# Editing a nanobody against a cyanobacterial response regulator

The surface this nanobody covered was a loop rich in aspartates, the faces of two helices, and a second, greasier loop. Exposed phenylalanines and leucines lay beside lysines and an arginine, so the patch mixed hydrophobic ground with both kinds of charge. It belongs to a Cyanophyceae response regulator with a CheY-like receiver domain and a winged-helix DNA-binding domain. None of these binders was made or tested, and all structures and binding effects are predictions.

Target sequence used: MTVQLISAEQQVESLKSQNIKKVLLVEDNDANRMLLTDCLSFSGYKVKSLSDGSKFFSTVETFQPDLIVLDLKLPDIDGFFLLKEMQQRFDAAKIPVIIVSGLAFKSDCERAIGLGARRYFVKPVILTELTQAIEKELSCHQK

Starting nanobody: QVQLVESGGGLVQPGRSLRLSCAASGYTFKYRLLAWYRQAPGKQRELVASIDFDSYPSYADSVKGRFTISRDNGKNTVYLQMNSLKPEDTAVYYCNVNGRDYWGQGTQVTVSS

In silico complex, binder last:
């Protein structure tokens, strides 16, 4: 008979689970969305994912993410529109938005930053750089 | 049943201008990111210009200052005004909506003396 002991690492993980940060991921490519969802979930985040923009605002309201990862190229709507409307509709919440997009022009990056995005990643993204950026934004936002 | 129809291409001498148009049926352009791509023989398709939902434009360095993208949501149409054309601009030009992997037949632009 083996007695199960709660280690210091298990106690830290239990406390972390009570304060799990929530990430909303919007990515239309099924393989990329599954990969990013798995990566972020393994990193300790609660992840909700969307394949298009149709439920974006209702999901922000119900899920109340701590951070959003947004693709600008979505099948139904311009991601720049979602970014602008997010700032107008949810300004008081100050939810950081990180862009992950196939749009590689400098002016696209400048446009997104001007509309309130915190970071801009051009696809293909390096997953460790993305998770590091997410961790940084969530730490700074706790002020 | 989205159909994209590009038009306005042709054969022109260097330094001349052309205006491309792209209209869609079964799909509204309002609130969408619109773009022009081009593909020269034996080359990969490349982004030339884009215009967001609020008419904010972006351009490839090779066309900046010479090309102007614009949109008319009421006509469900996106335009590309191409000035000071060079032989290097020779390609088939395609319009695109939201970066989708969905393409029409395109319109040929040939710049040669």
């Amino acid at each position: 008979m083996t007695v199960q002991l709660i280690s210091a690492e298990q106690q830290v993980e239990s406390l972390k689970s009570q304060n799990i940060k929530k990430v909303l991921l919007v990515e239309d490519n099924d393989a990329n969305r599954m990969l990013l969802t798995d990566c972020l979930s393994f990193s300790g985040y609660k992840v909700k994912s969307l394949s298009d923009g149709s439920k974006f605002f209702s999901t922000v309201e119900t899920f109340q993410p701590d951070l959003i990862v947004l693709d600008l190229k979505l099948p139904d709507i311009d991601g720049f529109f979602l970014l602008k409307e997010m700032q107008q509709r949810f300004d008081a919440a100050k939810i950081p938005v990180i862009i992950v997009s196939g749009l590689a022009f400098k002016s696209d990056c400048e446009r997104a930053i001007g509309l309130g995005a915190r970071r801009y990643f051009v696809k293909p993204v390096i997953l460790t750089e993305l998770t590091q950026a997410i961790e940084k934004e969530l730490s700074c936002h706790q002020k | 049943q989205v159909q994209l129809v590009e038009s306005g291409g042709g054969l022109v001498q260097p330094g001349r201008s052309l205006r491309l148009s792209c209209a869609a049926s079964g799909y509204t352009f309002k609130y969408r990111l619109l773009a022009w791509y081009r593909q020269a023989p034996g080359k990969q398709r490349e982004l030339v210009a884009s215009i967001d939902f609020d008419s904010y434009p972006s351009y490839a360095d090779s066309v900046k200052g010479r090309f102007t993208i614009s949109r008319d949501n009421g006509k469900n149409t996106v335009y590309l005004q191409m000035n000071s054309l060079k032989p290097e601009d020779t390609a088939v030009y395609y319009c695109n909506v939201n970066g989708r992997d969905y393409w029409g037949q395109g319109t040929q632009v040939t710049v040669s003396s």

Residues are numbered sequentially along each chain, without an antibody numbering scheme. In the starting model, the binder's CDR1 and CDR3 loops lay along the target loop running from Leu72 to Asp78. CDR2 faced the helices bearing Phe80, Phe81, Lys84 and Arg111, while framework residues Leu47 and Ala60 rested against the target's Phe105.

Each mutant carried one edit to the template, meaning the best design so far, and was compared with it. The starting nanobody was the first template.

## Mutant 1: S58T

S58T, in CDR2, was predicted to diminish binding sharply. The binder's Ser58 had sat against the target's Phe105 and hydrogen-bonded to Ser107 and Asp108. Threonine keeps the hydroxyl but adds a methyl group, which may have crowded this spot. The mutant could not be placed reliably on the target, so its own contacts were unknown.

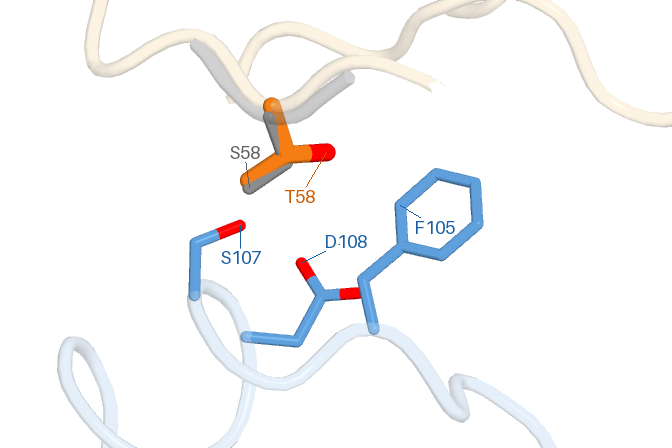
S58T beside the target's Phe105, Ser107 and Asp108, with the old side chain in gray, the new one in orange and target residues in blue. The close-ups each come from a single predicted structure, whose polar contacts are dashed; the description keeps to bonds found in a majority of the models.

## Mutant 2: F53V

With F53V, also in CDR2, predicted affinity decreased steeply. The binder's Phe53 had touched the target's Asp78, Phe80, Phe81 and Lys84, and its backbone had hydrogen-bonded to Asp78. No dependable complex emerged for valine, which was probably too short to span those residues.

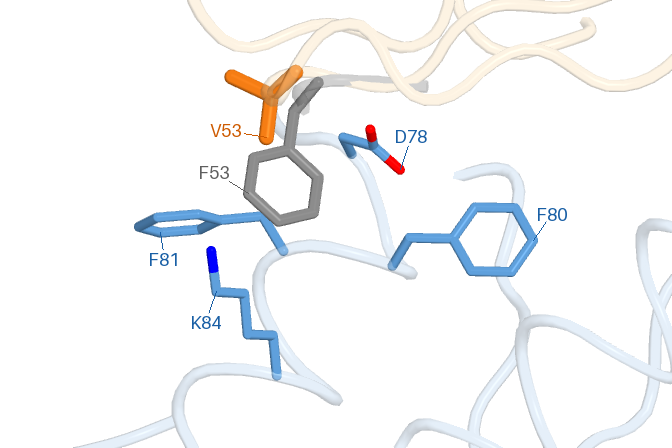
F53V with the target's Asp78, Phe80, Phe81 and Lys84.

## Mutant 3: Y31V

The CDR1 edit Y31V decreased predicted affinity. The binder's Tyr31 had leaned on the target's Phe81 and shared a backbone-to-backbone hydrogen bond with Asp78. The mutant's placement was uncertain, but a short, branched valine may reach Phe81 poorly.

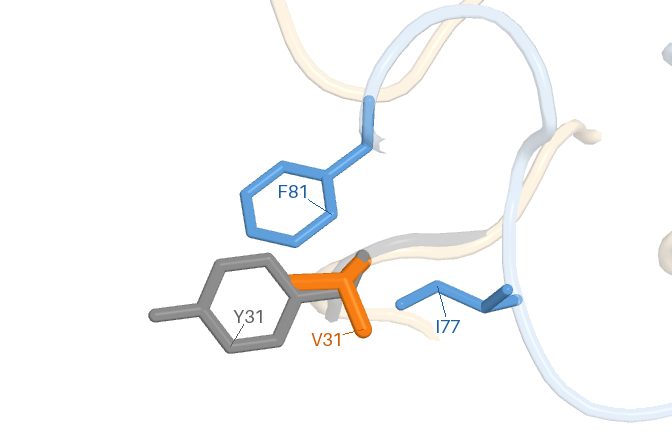
Y31V near the target's Ile77 and Phe81.

## Mutant 4: F53L

F53L was predicted to diminish binding greatly. Leucine is longer than valine and also hydrophobic, yet it too gave no trustworthy binding geometry. This suggested that the target's Phe80 and Phe81 favored a broad aromatic partner over an aliphatic one.

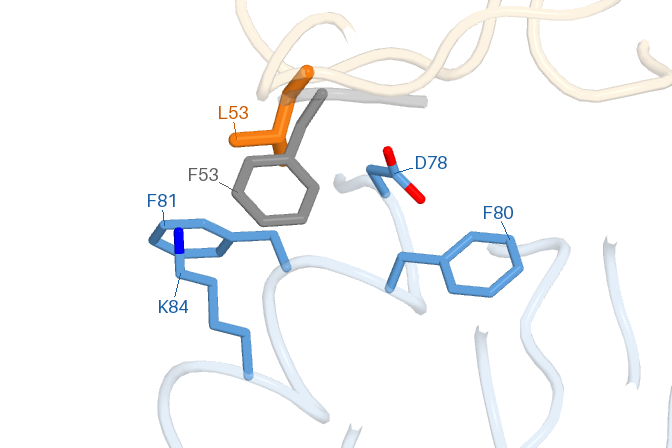
F53L among the target's Asp78, Phe80, Phe81 and Lys84.

## Mutant 5: Y56L

A large decrease in predicted affinity followed Y56L in CDR2. The binder's Tyr56 had lain against the target's Arg111, and aromatic rings pair well with arginine's flat, positively charged end. Leucine cannot offer that pairing, a plausible cause of the loss, although its position remained unresolved.

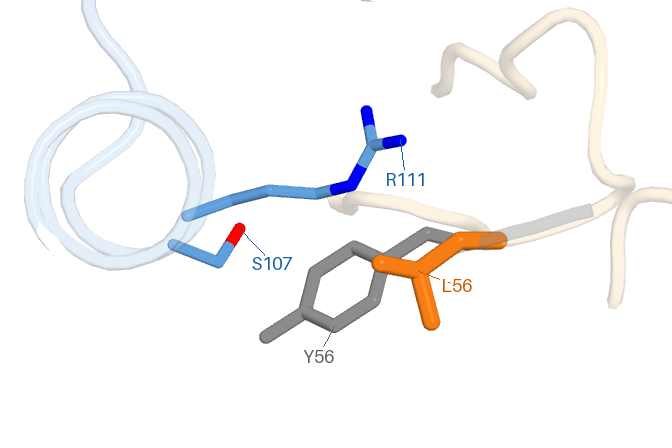
Y56L next to the target's Ser107 and Arg111.

## Mutant 6: F53S

Predicted affinity decreased with F53S. Serine removed the ring that had met the target's Phe80 and Phe81, and the model gave no clear bound arrangement. The drop was milder than with valine or leucine, a difference the contacts did not explain.

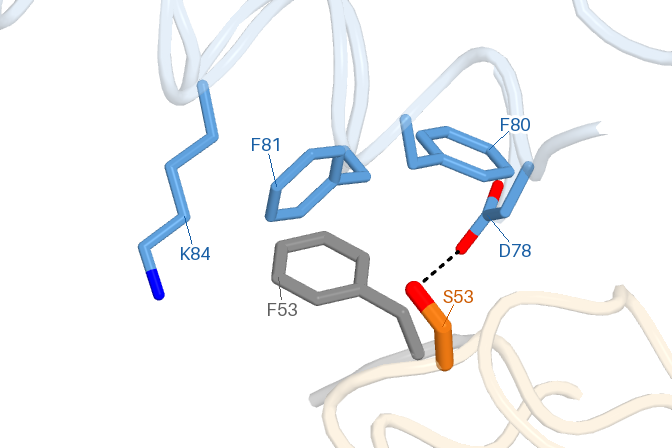
F53S facing the target's Asp78, Phe80, Phe81 and Lys84.

## Mutant 7: D52N

D52N, in CDR2, was predicted to diminish binding. The binder's Asp52 had touched the target's Phe80 and formed a salt bridge with Arg111, while sitting close to the like-charged Asp78. Neutral asparagine would remove both the repulsion and the salt bridge. Its contacts could not be established, but the result suggested that the bridge mattered more.

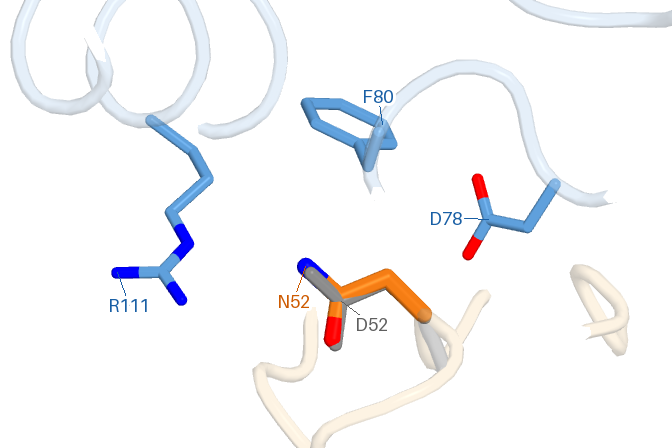
D52N with the target's Asp78, Phe80 and Arg111.

## Mutant 8: L33Y

L33Y, in CDR1, left predicted affinity essentially unchanged. Tyrosine met the same target residues as leucine had: Asp78, Phe80 and Leu103. The site evidently had room for a ring, but this one brought no clear advantage and was not kept.

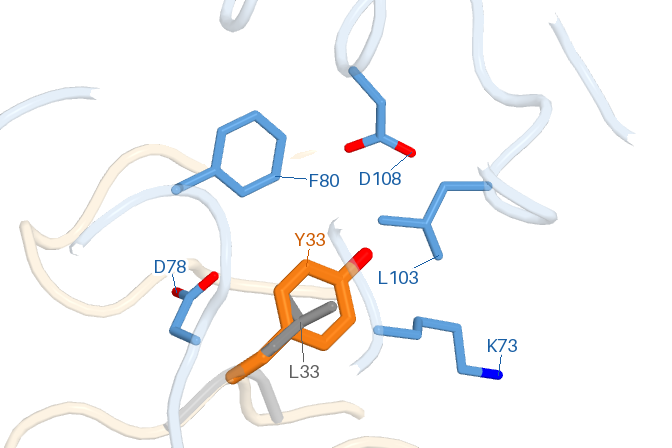
L33Y amid the target's Lys73, Asp78, Phe80, Leu103 and Asp108.

## Mutant 9: Y56N

Y56N decreased predicted affinity. The ring that had rested on the target's Arg111 gave way to a small amide, and the mutant had no well-defined position. Polarity alone seemed unable to replace tyrosine, and the starting nanobody remained the template.

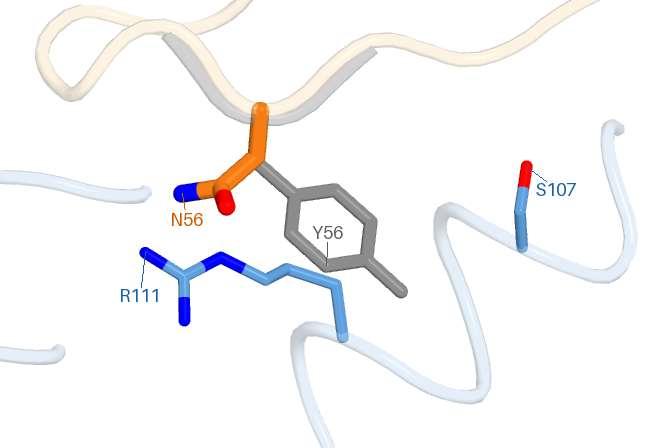
Y56N beside the target's Ser107 and Arg111.

## Mutant 10: L33F

L33F was predicted to boost binding. Like leucine, the binder's Phe33 contacted the target's Asp78, Phe80 and Leu103. Elsewhere, Asn98 in CDR3 gained a hydrogen bond to the backbone of the target's Pro75.

The ring may have filled this largely hydrophobic space better. Since tyrosine had brought no gain, its hydroxyl perhaps carried an offsetting cost, such as partial burial away from water. L33F was carried into the template.

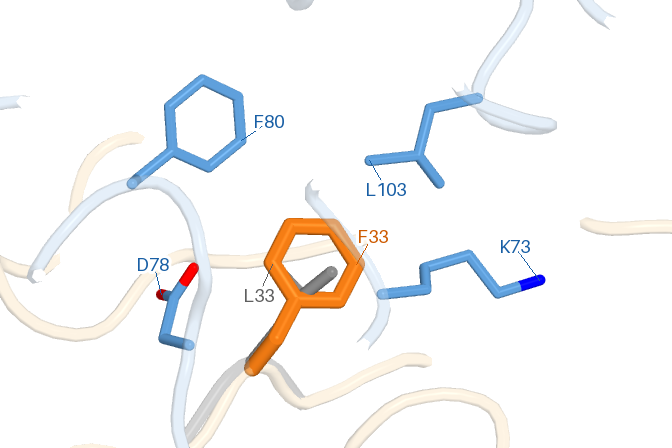
L33F with the target's Lys73, Asp78, Phe80 and Leu103.

## Mutant 11: Y56L

Repeated on the Phe33 template, Y56L again decreased predicted affinity sharply. The ring facing the target's Arg111 was gone, and the complex could not be modelled with confidence. The gain at binder position 33 apparently did not make Tyr56 dispensable.

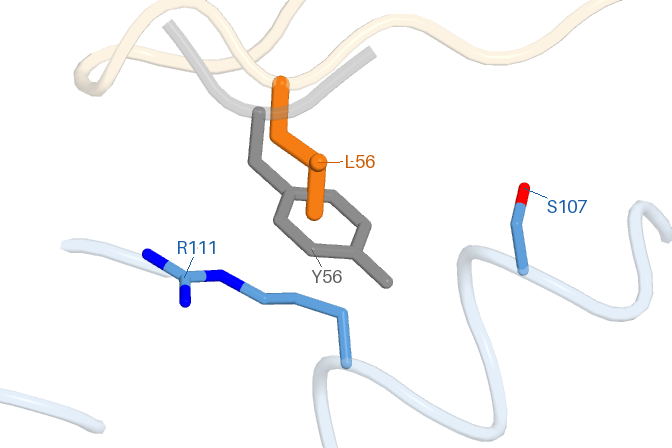
Y56L near the target's Ser107 and Arg111.

## Mutant 12: Y31K

Predicted affinity held about steady with Y31K. The binder's Lys31 preserved both the backbone hydrogen bond with the target's Asp78 and the contact with Phe81. Lysine's long hydrocarbon stem may have supplied the reach that valine lacked. With no clear gain, the template kept Tyr31.

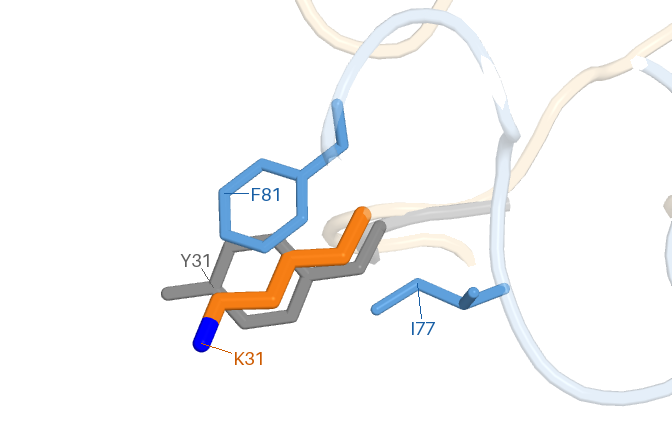
Y31K alongside the target's Ile77 and Phe81.

## Mutant 13: F53L

On the Phe33 template, F53L was again predicted to diminish binding severely, and its bound position was unreliable. The binder's Phe33 and Phe53 had both touched the target's Phe80, but of the two only Phe53 reached Phe81 and Lys84. That may be why one ring could not cover for the other.

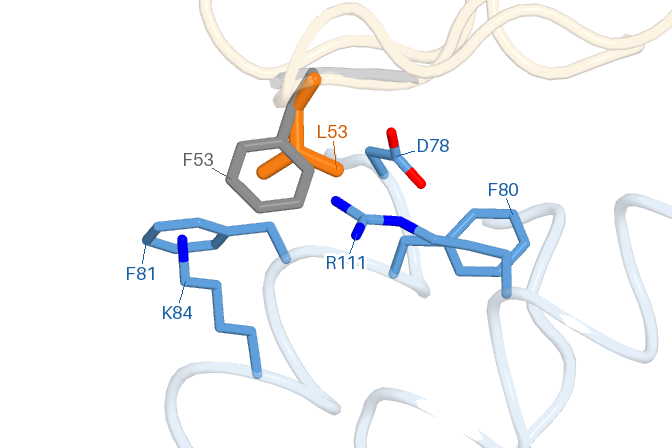
F53L laid onto the earlier design's pose, with the target's Asp78, Phe80, Phe81, Lys84 and Arg111.

## Mutant 14: S58N

S58N brought a large decrease in predicted affinity. Asparagine can form hydrogen bonds, but no credible complex showed it taking over serine's bonds to the target's Ser107 and Asp108. Together with the threonine result, this pointed to a site with little room for anything larger than serine.

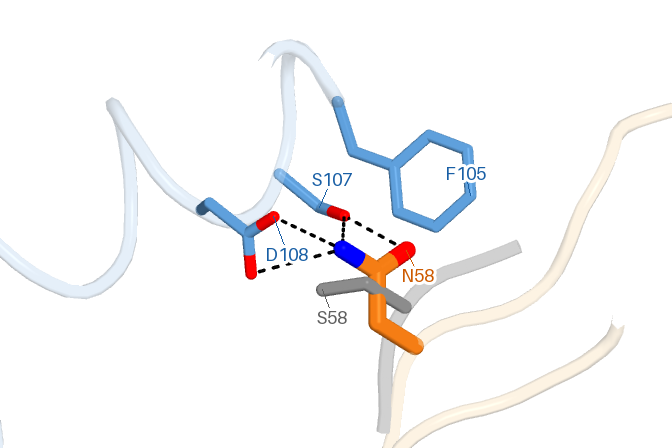
S58N by the target's Phe105, Ser107 and Asp108.

## Mutant 15: D52Y

D52Y was predicted to diminish binding strongly. Like asparagine, tyrosine gave up the charge that had paired with the target's Arg111. Its added bulk near the target's Phe80 might account for the larger loss, though the model was too uncertain to show this.

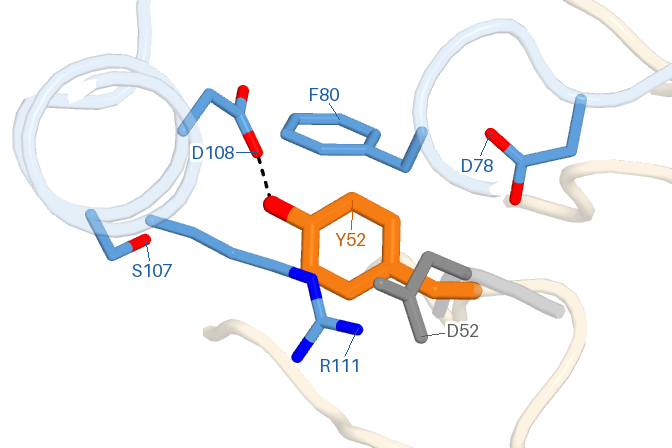
D52Y among the target's Asp78, Phe80, Ser107, Asp108 and Arg111.

## Mutant 16: G99F

With G99F, in CDR3, predicted affinity increased. The binder's Gly99 had only grazed the target's Lys73, whereas phenylalanine settled against both Lys73 and Leu103. A lysine stem and a leucine offer hydrocarbon surface that a ring can cover and glycine cannot.

Neighboring contacts shifted too. The binder's Asn98 traded its hydrogen bond to the target's Pro75 backbone for one to the Ile77 backbone, and also came to rest against Ile77. The binder's Arg100 picked up a bond to the Pro75 backbone. Both the new packing and these adjustments may have contributed, and G99F was kept.

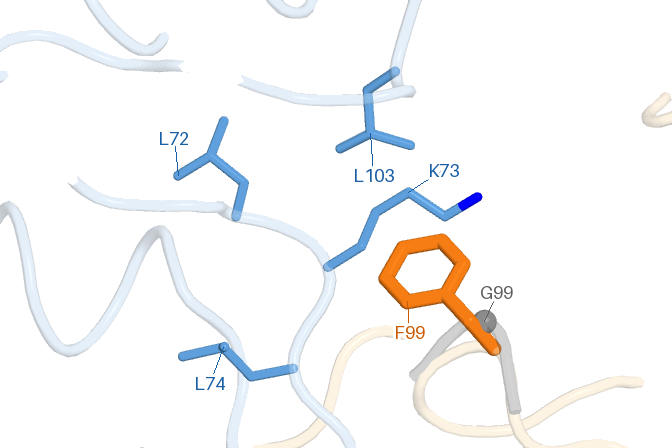
G99F with the target's Leu72, Lys73, Leu74 and Leu103.

## The final design: L33F and G99F

The best design overall combined L33F and G99F. Its predicted binding was far better than that of the starting nanobody, although confidence in the modelled interface was only moderate.

Final nanobody: QVQLVESGGGLVQPGRSLRLSCAASGYTFKYRFLAWYRQAPGKQRELVASIDFDSYPSYADSVKGRFTISRDNGKNTVYLQMNSLKPEDTAVYYCNVNFRDYWGQGTQVTVSS

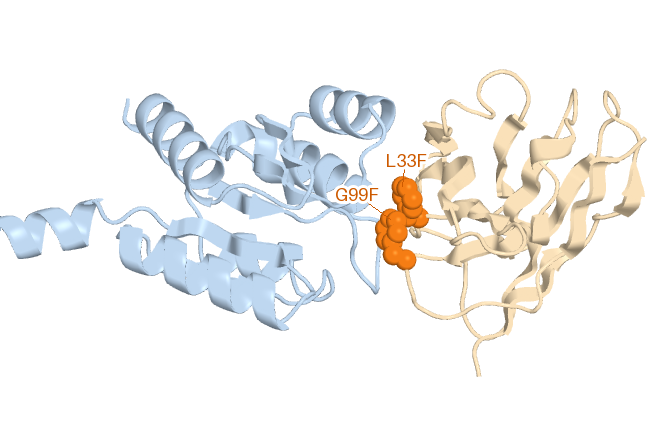
The whole final complex, with the target in pale blue, the binder in pale orange and the L33F and G99F side chains as orange spheres.

## What this target wants from a binder

The predictions favored keeping CDR2 intact. Binder position 53 did best with phenylalanine against the target's Phe80 and Phe81, and position 58 with a small serine bonding to Ser107 and Asp108. The target's Arg111 was best served by a negative charge at position 52 and an aromatic ring at 56. The binder's Asp54 formed salt bridges with the target's Lys84 and Arg111, but was never edited. Nor were Arg32, Asn98 and Arg100, which bonded to the target's loop backbone, or the framework residues covering Phe105.

The predicted gains came from phenylalanines at binder positions 33 and 99, both touching the target's Leu103. Tyrosine at 33 was no better than leucine. Position 31 accepted either tyrosine or lysine, each long enough to reach the target's Phe81.

The predictions argued against removing the rings at 53 and 56, enlarging Ser58, neutralizing Asp52 or putting valine at 31. They favored preserving those contacts while adding nonpolar aromatic surface from CDR1 and CDR3.